The target is a carboxylesterase type B domain-containing protein from Actinomycetes.

Target sequence: MVDAPLGGLDLRTSTRFDPLLGLSAFSLVLDRQPAEAVADGAGAEVALIVGTNTEEGNLYLAPQGRMATTTDDDVHDVAARVHADPAALVARYRARHPRASPGELCSAIMGDALFGEGSRRLAEAHAAHGRGPTYTYEFAWRSSAVDGSLGAAHAVELPYVFDRLDLPALRGPRGLLGPAEPSEALAECMHGAWVRFARSGDPGWAPPETRRFTGQE

Starting minibinder: GDDDDSFSFYIPEFELYVDPDNPNRLILEVTLFLYDSNGDDSSLRPIAVLRLVWDLDDNDIRTE

Structure prediction before any mutation:
Amino acid sequence: MVDAPLGGLDLRTSTRFDPLLGLSAFSLVLDRQPAEAVADGAGAEVALIVGTNTEEGNLYLAPQGRMATTTDDDVHDVAARVHADPAALVARYRARHPRASPGELCSAIMGDALFGEGSRRLAEAHAAHGRGPTYTYEFAWRSSAVDGSLGAAHAVELPYVFDRLDLPALRGPRGLLGPAEPSEALAECMHGAWVRFARSGDPGWAPPETRRFTGQE
Amino acid sequence: GDDDDSFSFYIPEFELYVDPDNPNRLILEVTLFLYDSNGDDSSLRPIAVLRLVWDLDDNDIRTE
Repeated sequence: MVDAPLGGLDLRTSTRFDPLLGLSAFSLVLDRQPAEAVADGAGAEVALIVGTNTEEGNLYLAPQGRMATTTDDDVHDVAARVHADPAALVARYRARHPRASPGELCSAIMGDALFGEGSRRLAEAHAAHGRGPTYTYEFAWRSSAVDGSLGAAHAVELPYVFDRLDLPALRGPRGLLGPAEPSEALAECMHGAWVRFARSGDPGWAPPETRRFTGQE
Repeated sequence: GDDDDSFSFYIPEFELYVDPDNPNRLILEVTLFLYDSNGDDSSLRPIAVLRLVWDLDDNDIRTE
């Protein structure tokens, strides 16, 4: 009953369908655990693109209406699943986000545990050991889904990267893109960057800059 | 509440593979599933498929 978004899921693997353990959907896939492989020098000769969405964890709360109903006890329970000292972890997140609601704190803790920490470690390891450039990005376009509470959640970037804003299943009050018109300009920029990277190894920005995708290009 | 244990969320499933009908085509495919749980029942259904197709001969990439 209480293992809703995190119940039954192994936080080390995020989901059983995600081949990029602890990373965003379009991080480079290596022949073993990505952070471990890069730390050993695997992939050191290739270019890497890696980043995160600003509100990754909202995916696991907003669809159930839990952004508003999450309690301080719920935040502690999530922290206990990812950290040996959950009170210390919660205090650290509260200091970093002093105006965040419990739902927002819970989302931040889950998002970092599932995606943010692994992505940062991979980017850092590749930058330290790689002979190819490390390109970082942040996806910050906020979906209007679920009365605006979905935001820049995990998976919201996928229609933009794939340039498929047209799919009816992804539109509407509960679709990933939400009921408001999505940004065609953002899709052009983000999809174009991924295509350019795939063709040439250069997505159109330069390290150490982190490219922000906001929908205000 | 007693019915508040229902939930839903999206699960992306990624696959990168060579087109079985054309060895020079590399396909990155994402299937988005909607997972619904309602107490004693749950479902996982595909709601969208996103594809990038890379033609290695032409170095051309397109969506499908």

All structures and changes in binding described here were computed, not measured.

## Mutant 1: D2P and E15K

Together, D2P and E15K made a better predicted binder. Neither position, in the binder's opening loop and strand 1 respectively, held a lasting contact with the target before or after, so the contacts don't explain the gain. Both were kept in the best design so far, which always served as the next mutant's parent and point of comparison.

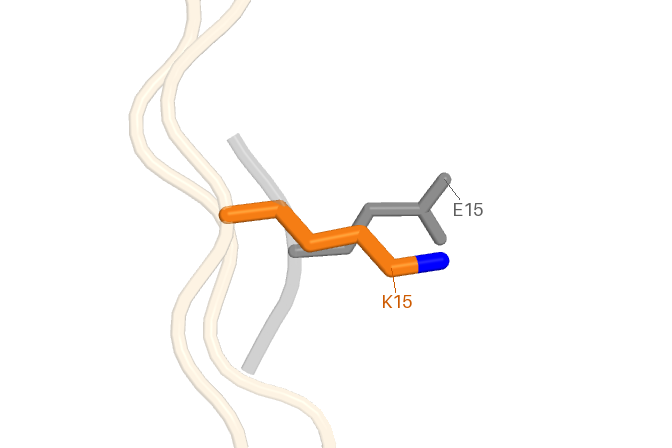
E15K, with the old side chain gray and the new one orange; target residues, otherwise blue, are too distant to draw here. In every panel, a dashed line is a polar contact in that particular model; only those that persist from model to model count as bonds in the text.

## Mutant 2: P12A and S42W

P12A with S42W was predicted to bind far more weakly. In strand 1, proline had rested against target L158, which alanine only grazed, while position 42 in strand 3 stayed off the interface. The binder moved, and its L32 lost target L170. Removing the rigid, nonpolar ring may have mattered, but neither replacement was tested alone.

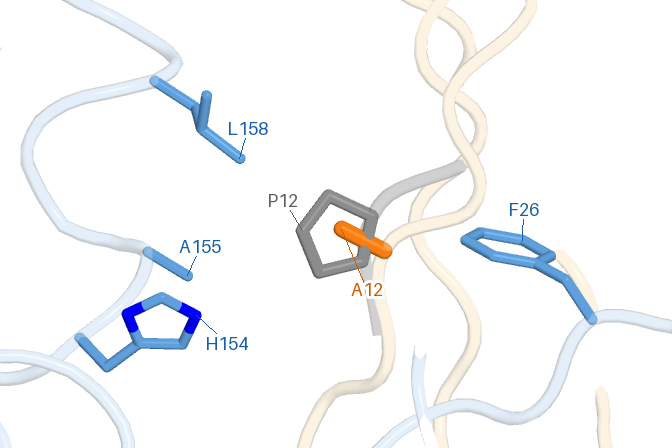
P12A beside target F26, H154, A155 and L158.

## Mutant 3: L28V and E64Q

L28V plus E64Q underperformed badly in silico. Strand 2's L28 had leaned on target F162, and strand 4's E64 had hydrogen-bonded to target R164, but the mutant could not be placed reliably. Since that bond used backbone atoms glutamine also has, shortening the leucine is the likelier culprit, though the lost charge could contribute.

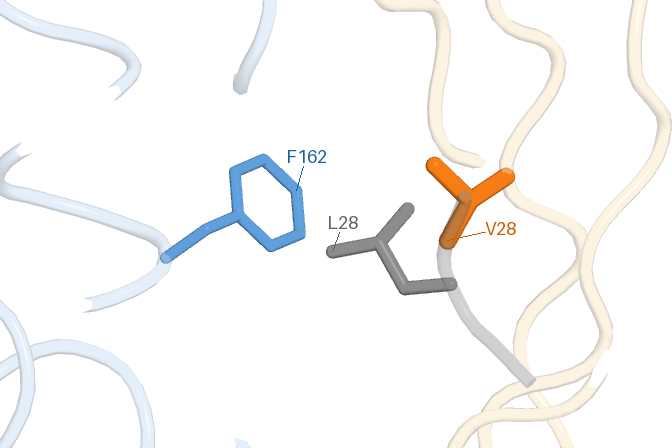
L28V next to target F162.

## Mutant 4: I11A, L28F, L50T and I61V

By the model, I11A, L28F, L50T and I61V made binding much less likely. Spread across all four strands, these positions had supplied hydrophobic contacts: I11 with target F17, L28 with target F162, L50 with target L158, F162 and R164, and I61 with target V195 and A198. No trustworthy complex emerged. Shrinking three side chains while enlarging another probably spoiled the fit.

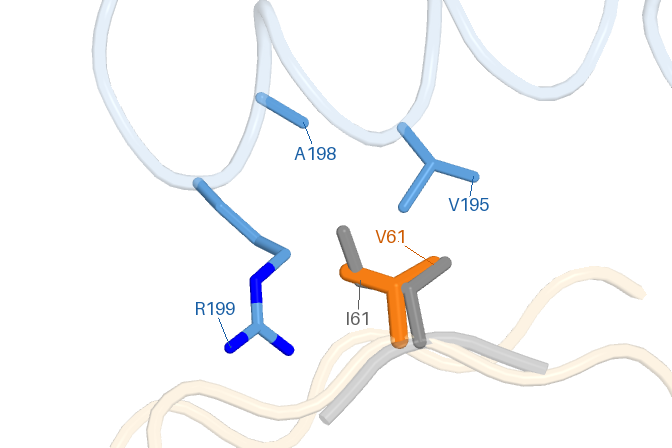
I61V, overlaid on the earlier pose, near target V195, A198 and R199.

## Mutant 5: D5W and T63N

D5W and T63N were predicted to weaken binding greatly. The binder's loop residue D5 had no regular partner, and T63 in strand 4 had only brushed target F162, D163, R164 and H191. The mutant's placement was uncertain, and such light contacts don't account for the loss.

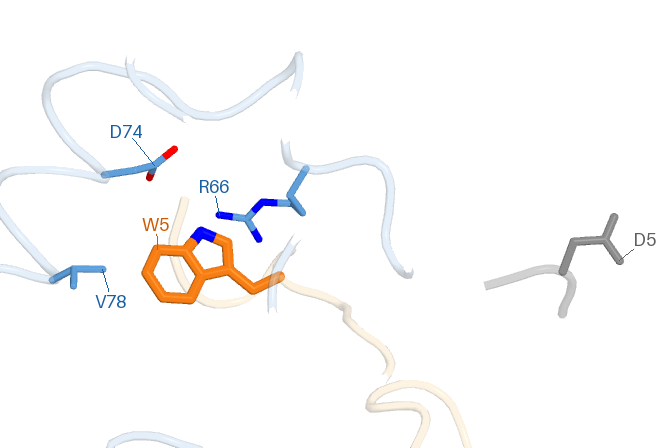
D5W, overlaid on the earlier pose, near target R66, D74 and V78.

## Mutant 6: E13Y and V30M

Combining E13Y with V30M gave a much poorer predicted binder, without a dependable binding mode. E13 in strand 1 had not engaged the target, whereas V30 in strand 2 had sat against target F162. A longer methionine may have crowded that aromatic ring, although the tyrosine could also be responsible.

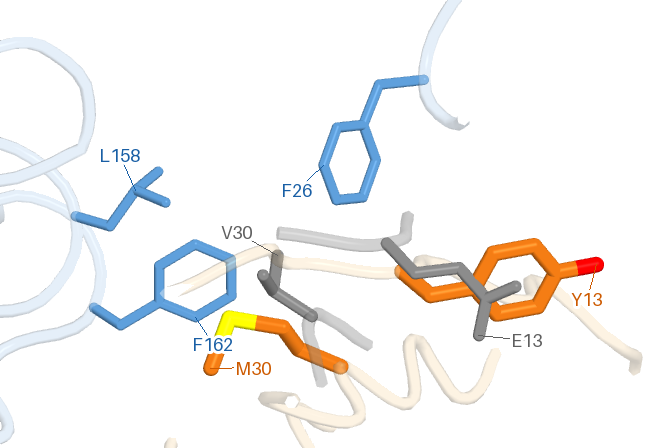
E13Y and V30M, overlaid on the earlier pose, with target F26, L158 and F162.

## Mutant 7: F9R, Y10K, Y35K and T63N

With F9R, Y10K, Y35K and T63N, predicted binding was far weaker and the complex poorly defined. In strand 1, F9 had lain against target Y60, and Y10 against target L176. Binder Y35 and T63 had made little or no contact. Charged side chains probably suit that hydrophobic patch poorly, but T63N, shared with mutant 5, remains a suspect too.

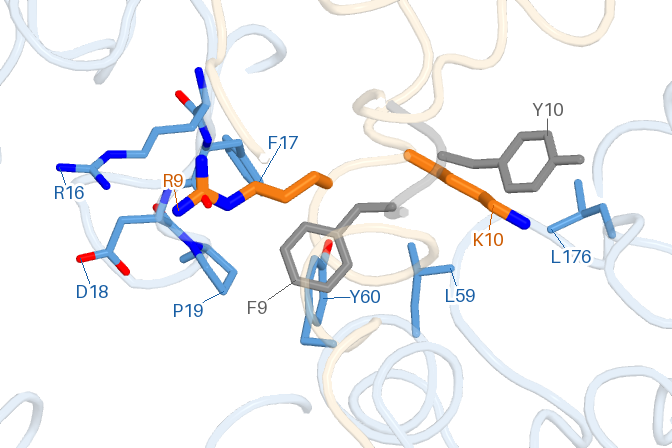
Y10K and F9R, overlaid on the earlier pose, with target residues including F17, L59, Y60 and L176.

## Mutant 8: D36T and R51V

The D36T and R51V mutant was much less likely to bind, according to the model, which found no convincing arrangement for it. D36 in strand 2 had lacked a steady partner, and R51 in strand 3 had just skimmed target F162. The contacts leave this result unexplained.

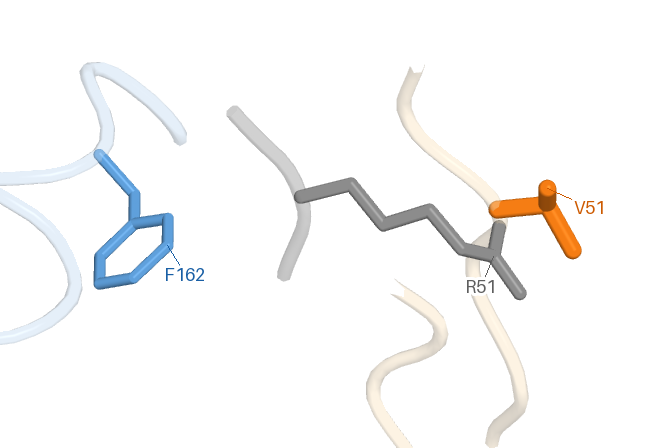
R51V, overlaid on the earlier pose, beside target F162.

## Mutant 9: E13Q

E13Q left predicted binding about the same and was not kept. This previously unengaged strand 1 position now grazed target L9. The binder shifted, and its N59 lost a hydrogen bond to the backbone of target R199, suggesting that bond was dispensable or compensated.

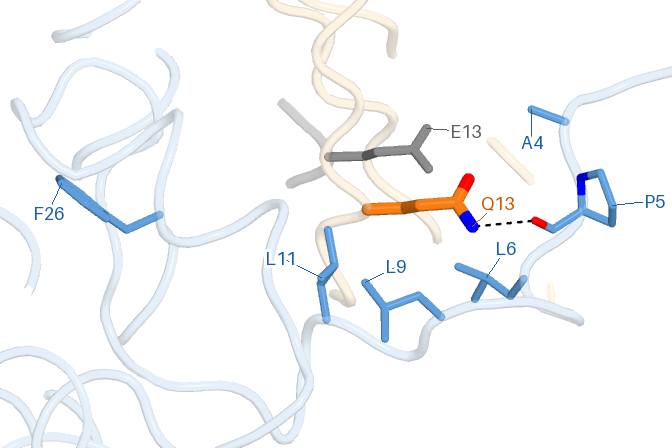
E13Q with target residues including L6, L9, L11 and F26.

## Mutant 10: S43Q and A48L

S43Q and A48L, both in strand 3, underperformed severely in silico. Position 43 stayed out of contact, while the new leucine pressed against target L167 and L170, which alanine had scarcely reached. The binder moved, with its F7 gaining target P5 and its L32 losing target L170. The added bulk may have displaced the binder despite making more local contact, though S43Q cannot be excluded.

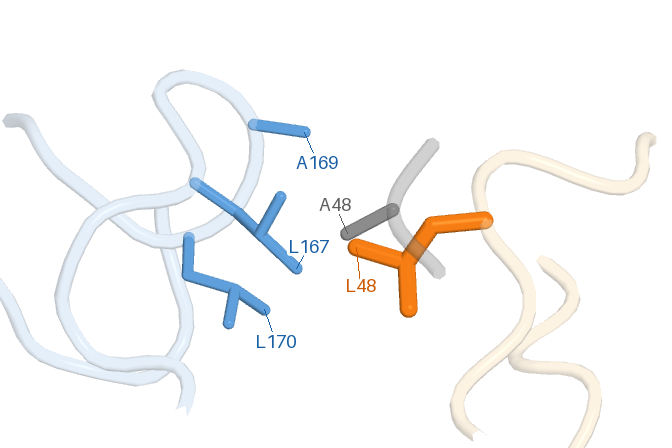
A48L beside target L167, A169 and L170.

## Mutant 11: S8T

S8T was neither a better nor a poorer predicted binder, so serine stayed. This strand 1 residue had lightly touched target P63, and threonine also brushed target Q64 as the binder resettled. An extra methyl group apparently adds little at so marginal a contact.

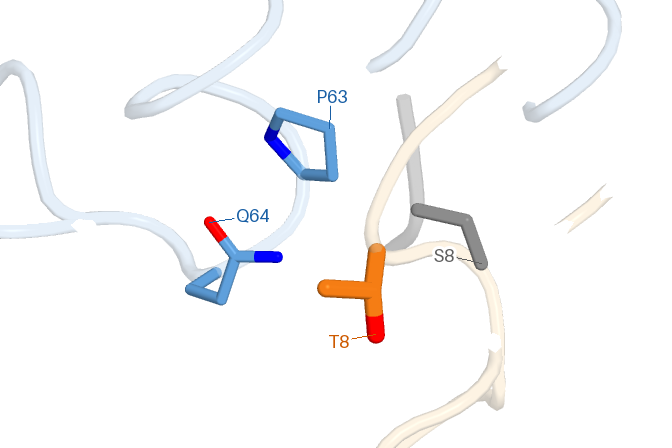
S8T near target P63 and Q64.

## Mutant 12: Y35Q

Y35Q performed on a par with the best design so far in silico and was set aside. Although the binder's position changed, neither side chain at this strand 2 site engaged the target consistently, which may explain the tolerance.

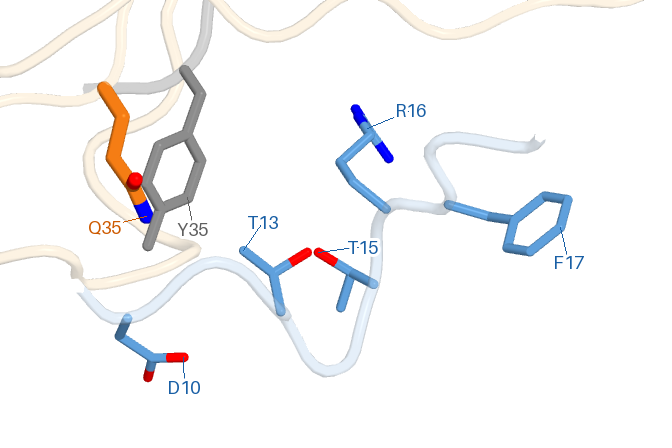
Y35Q with target D10, T13, T15, R16 and F17.

## Mutant 13: L50M

L50M was predicted to bind more tightly and became the best design so far. In strand 3, methionine retained leucine's contacts with target L158, F162 and R164 and added target P159 and L167. Its longer, flexible, unbranched chain probably follows this largely hydrophobic surface more closely. As the only replacement, it can take the credit.

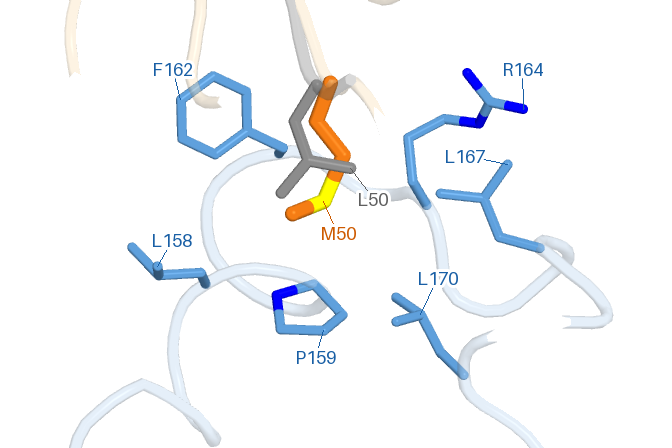
L50M among target L158, P159, F162, R164, L167 and L170.

## Mutant 14: Y10F

Y10F made no appreciable difference to predicted binding, and tyrosine was retained. The strand 1 ring still lay against target L59 and L176, but without the hydroxyl its hydrogen bonds to the backbone of target R174 and L176 disappeared. The binder also shifted, separating its L32 from target L170. The ring seems to matter more than the hydroxyl.

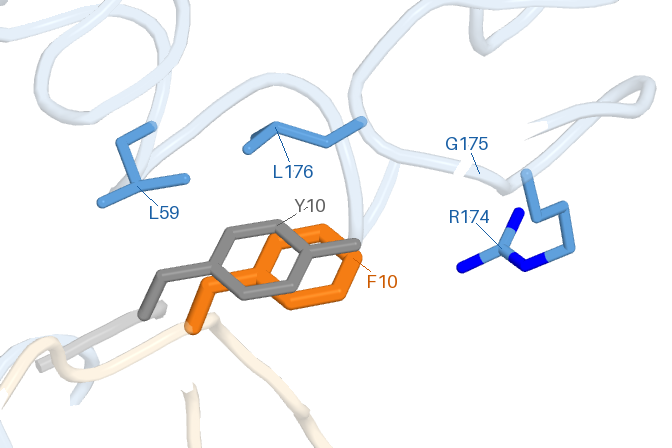
Y10F beside target L59, R174, G175 and L176.

## Mutant 15: F9L, V18R, L32I and T63S

F9L, V18R, L32I and T63S together outperformed the best design so far in silico, and all were kept. In strand 1, leucine preserved phenylalanine's contacts with target L59 and Y60, while position 18 remained off the interface. With the binder repositioned, residue 32 in strand 2 traded target L170 for L176, and binder M50 picked up L170. In strand 4, serine hydrogen-bonded to the backbone of target F162, which threonine had only grazed. The new bond and the repacking could both have helped, but their effects cannot be separated.

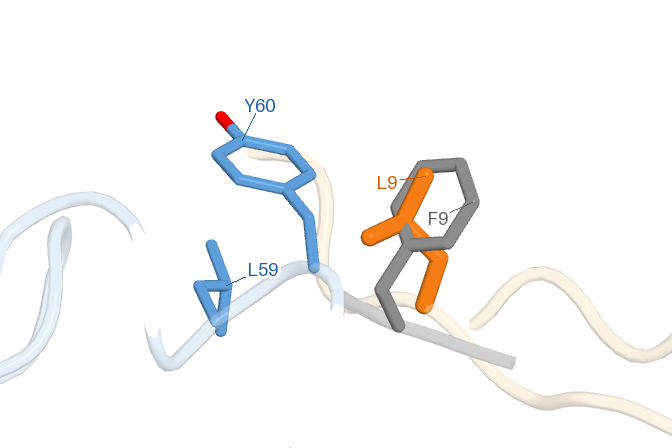
F9L near target L59 and Y60, with the old binder overlaid on the new pose.

## Mutant 16: F7W, L9V, N59P and D60K

F7W, L9V, N59P and D60K were predicted to weaken binding and were dropped. In strand 1, position 7 still met target Q64, and position 9 still met target L59 and Y60. In strand 4, proline kept the main-chain hydrogen bond to target R199 but lost asparagine's side-chain bond and packing there. Lysine gave up aspartate's faint contact with R199 and may have been repelled by its charge. Binder F14 gained target F17 in the altered pose, but a looser hold on R199 may have outweighed that.

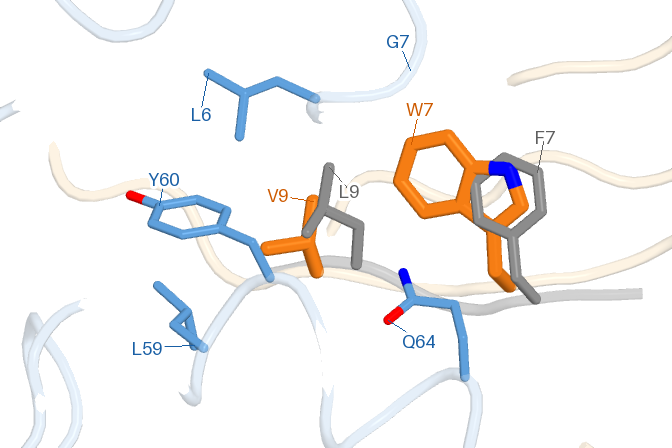
L9V and F7W with target L6, G7, L59, Y60 and Q64.

## The overall best design

Mutant 15 was the overall best, carrying D2P, F9L, E15K, V18R, L32I, L50M and T63S. It was a far better predicted binder than the starting design, with a confidently modelled interface.

Final sequence: GPDDDSFSLYIPEFKLYRDPDNPNRLILEVTIFLYDSNGDDSSLRPIAVMRLVWDLDDNDIRSE

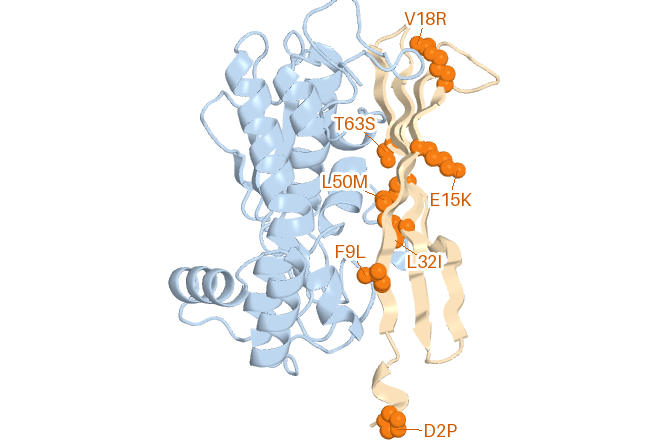
The final complex, with the target pale blue, the binder pale orange and side chains that differ from the start as orange spheres.

The predictions favor a hydrophobic sheet face over target L158, F162, L167 and L170. The clearest preference is for flexible methionine at binder position 50, supported by P12 and F14 at target L158, aliphatic L28, V30 and L52 around target F162, and a small A48 at target L170.

Target L59, Y60 and L176 appear to suit leucine or phenylalanine at binder position 9, an aromatic ring at 10 and a branched aliphatic residue at 32. Binder W54 and I61 cover target A198 and V195, while N59, S63 and the E64 backbone hydrogen-bond to target R199, F162 and R164, respectively.

The predictions argue against positive charges at binder positions 9 and 10, extra bulk at 30 or 48, resizing L28, alanine at 12, threonine at 50, asparagine at 63, and proline and lysine at 59 and 60. Each was tried only alongside other replacements, so these cautions are tentative.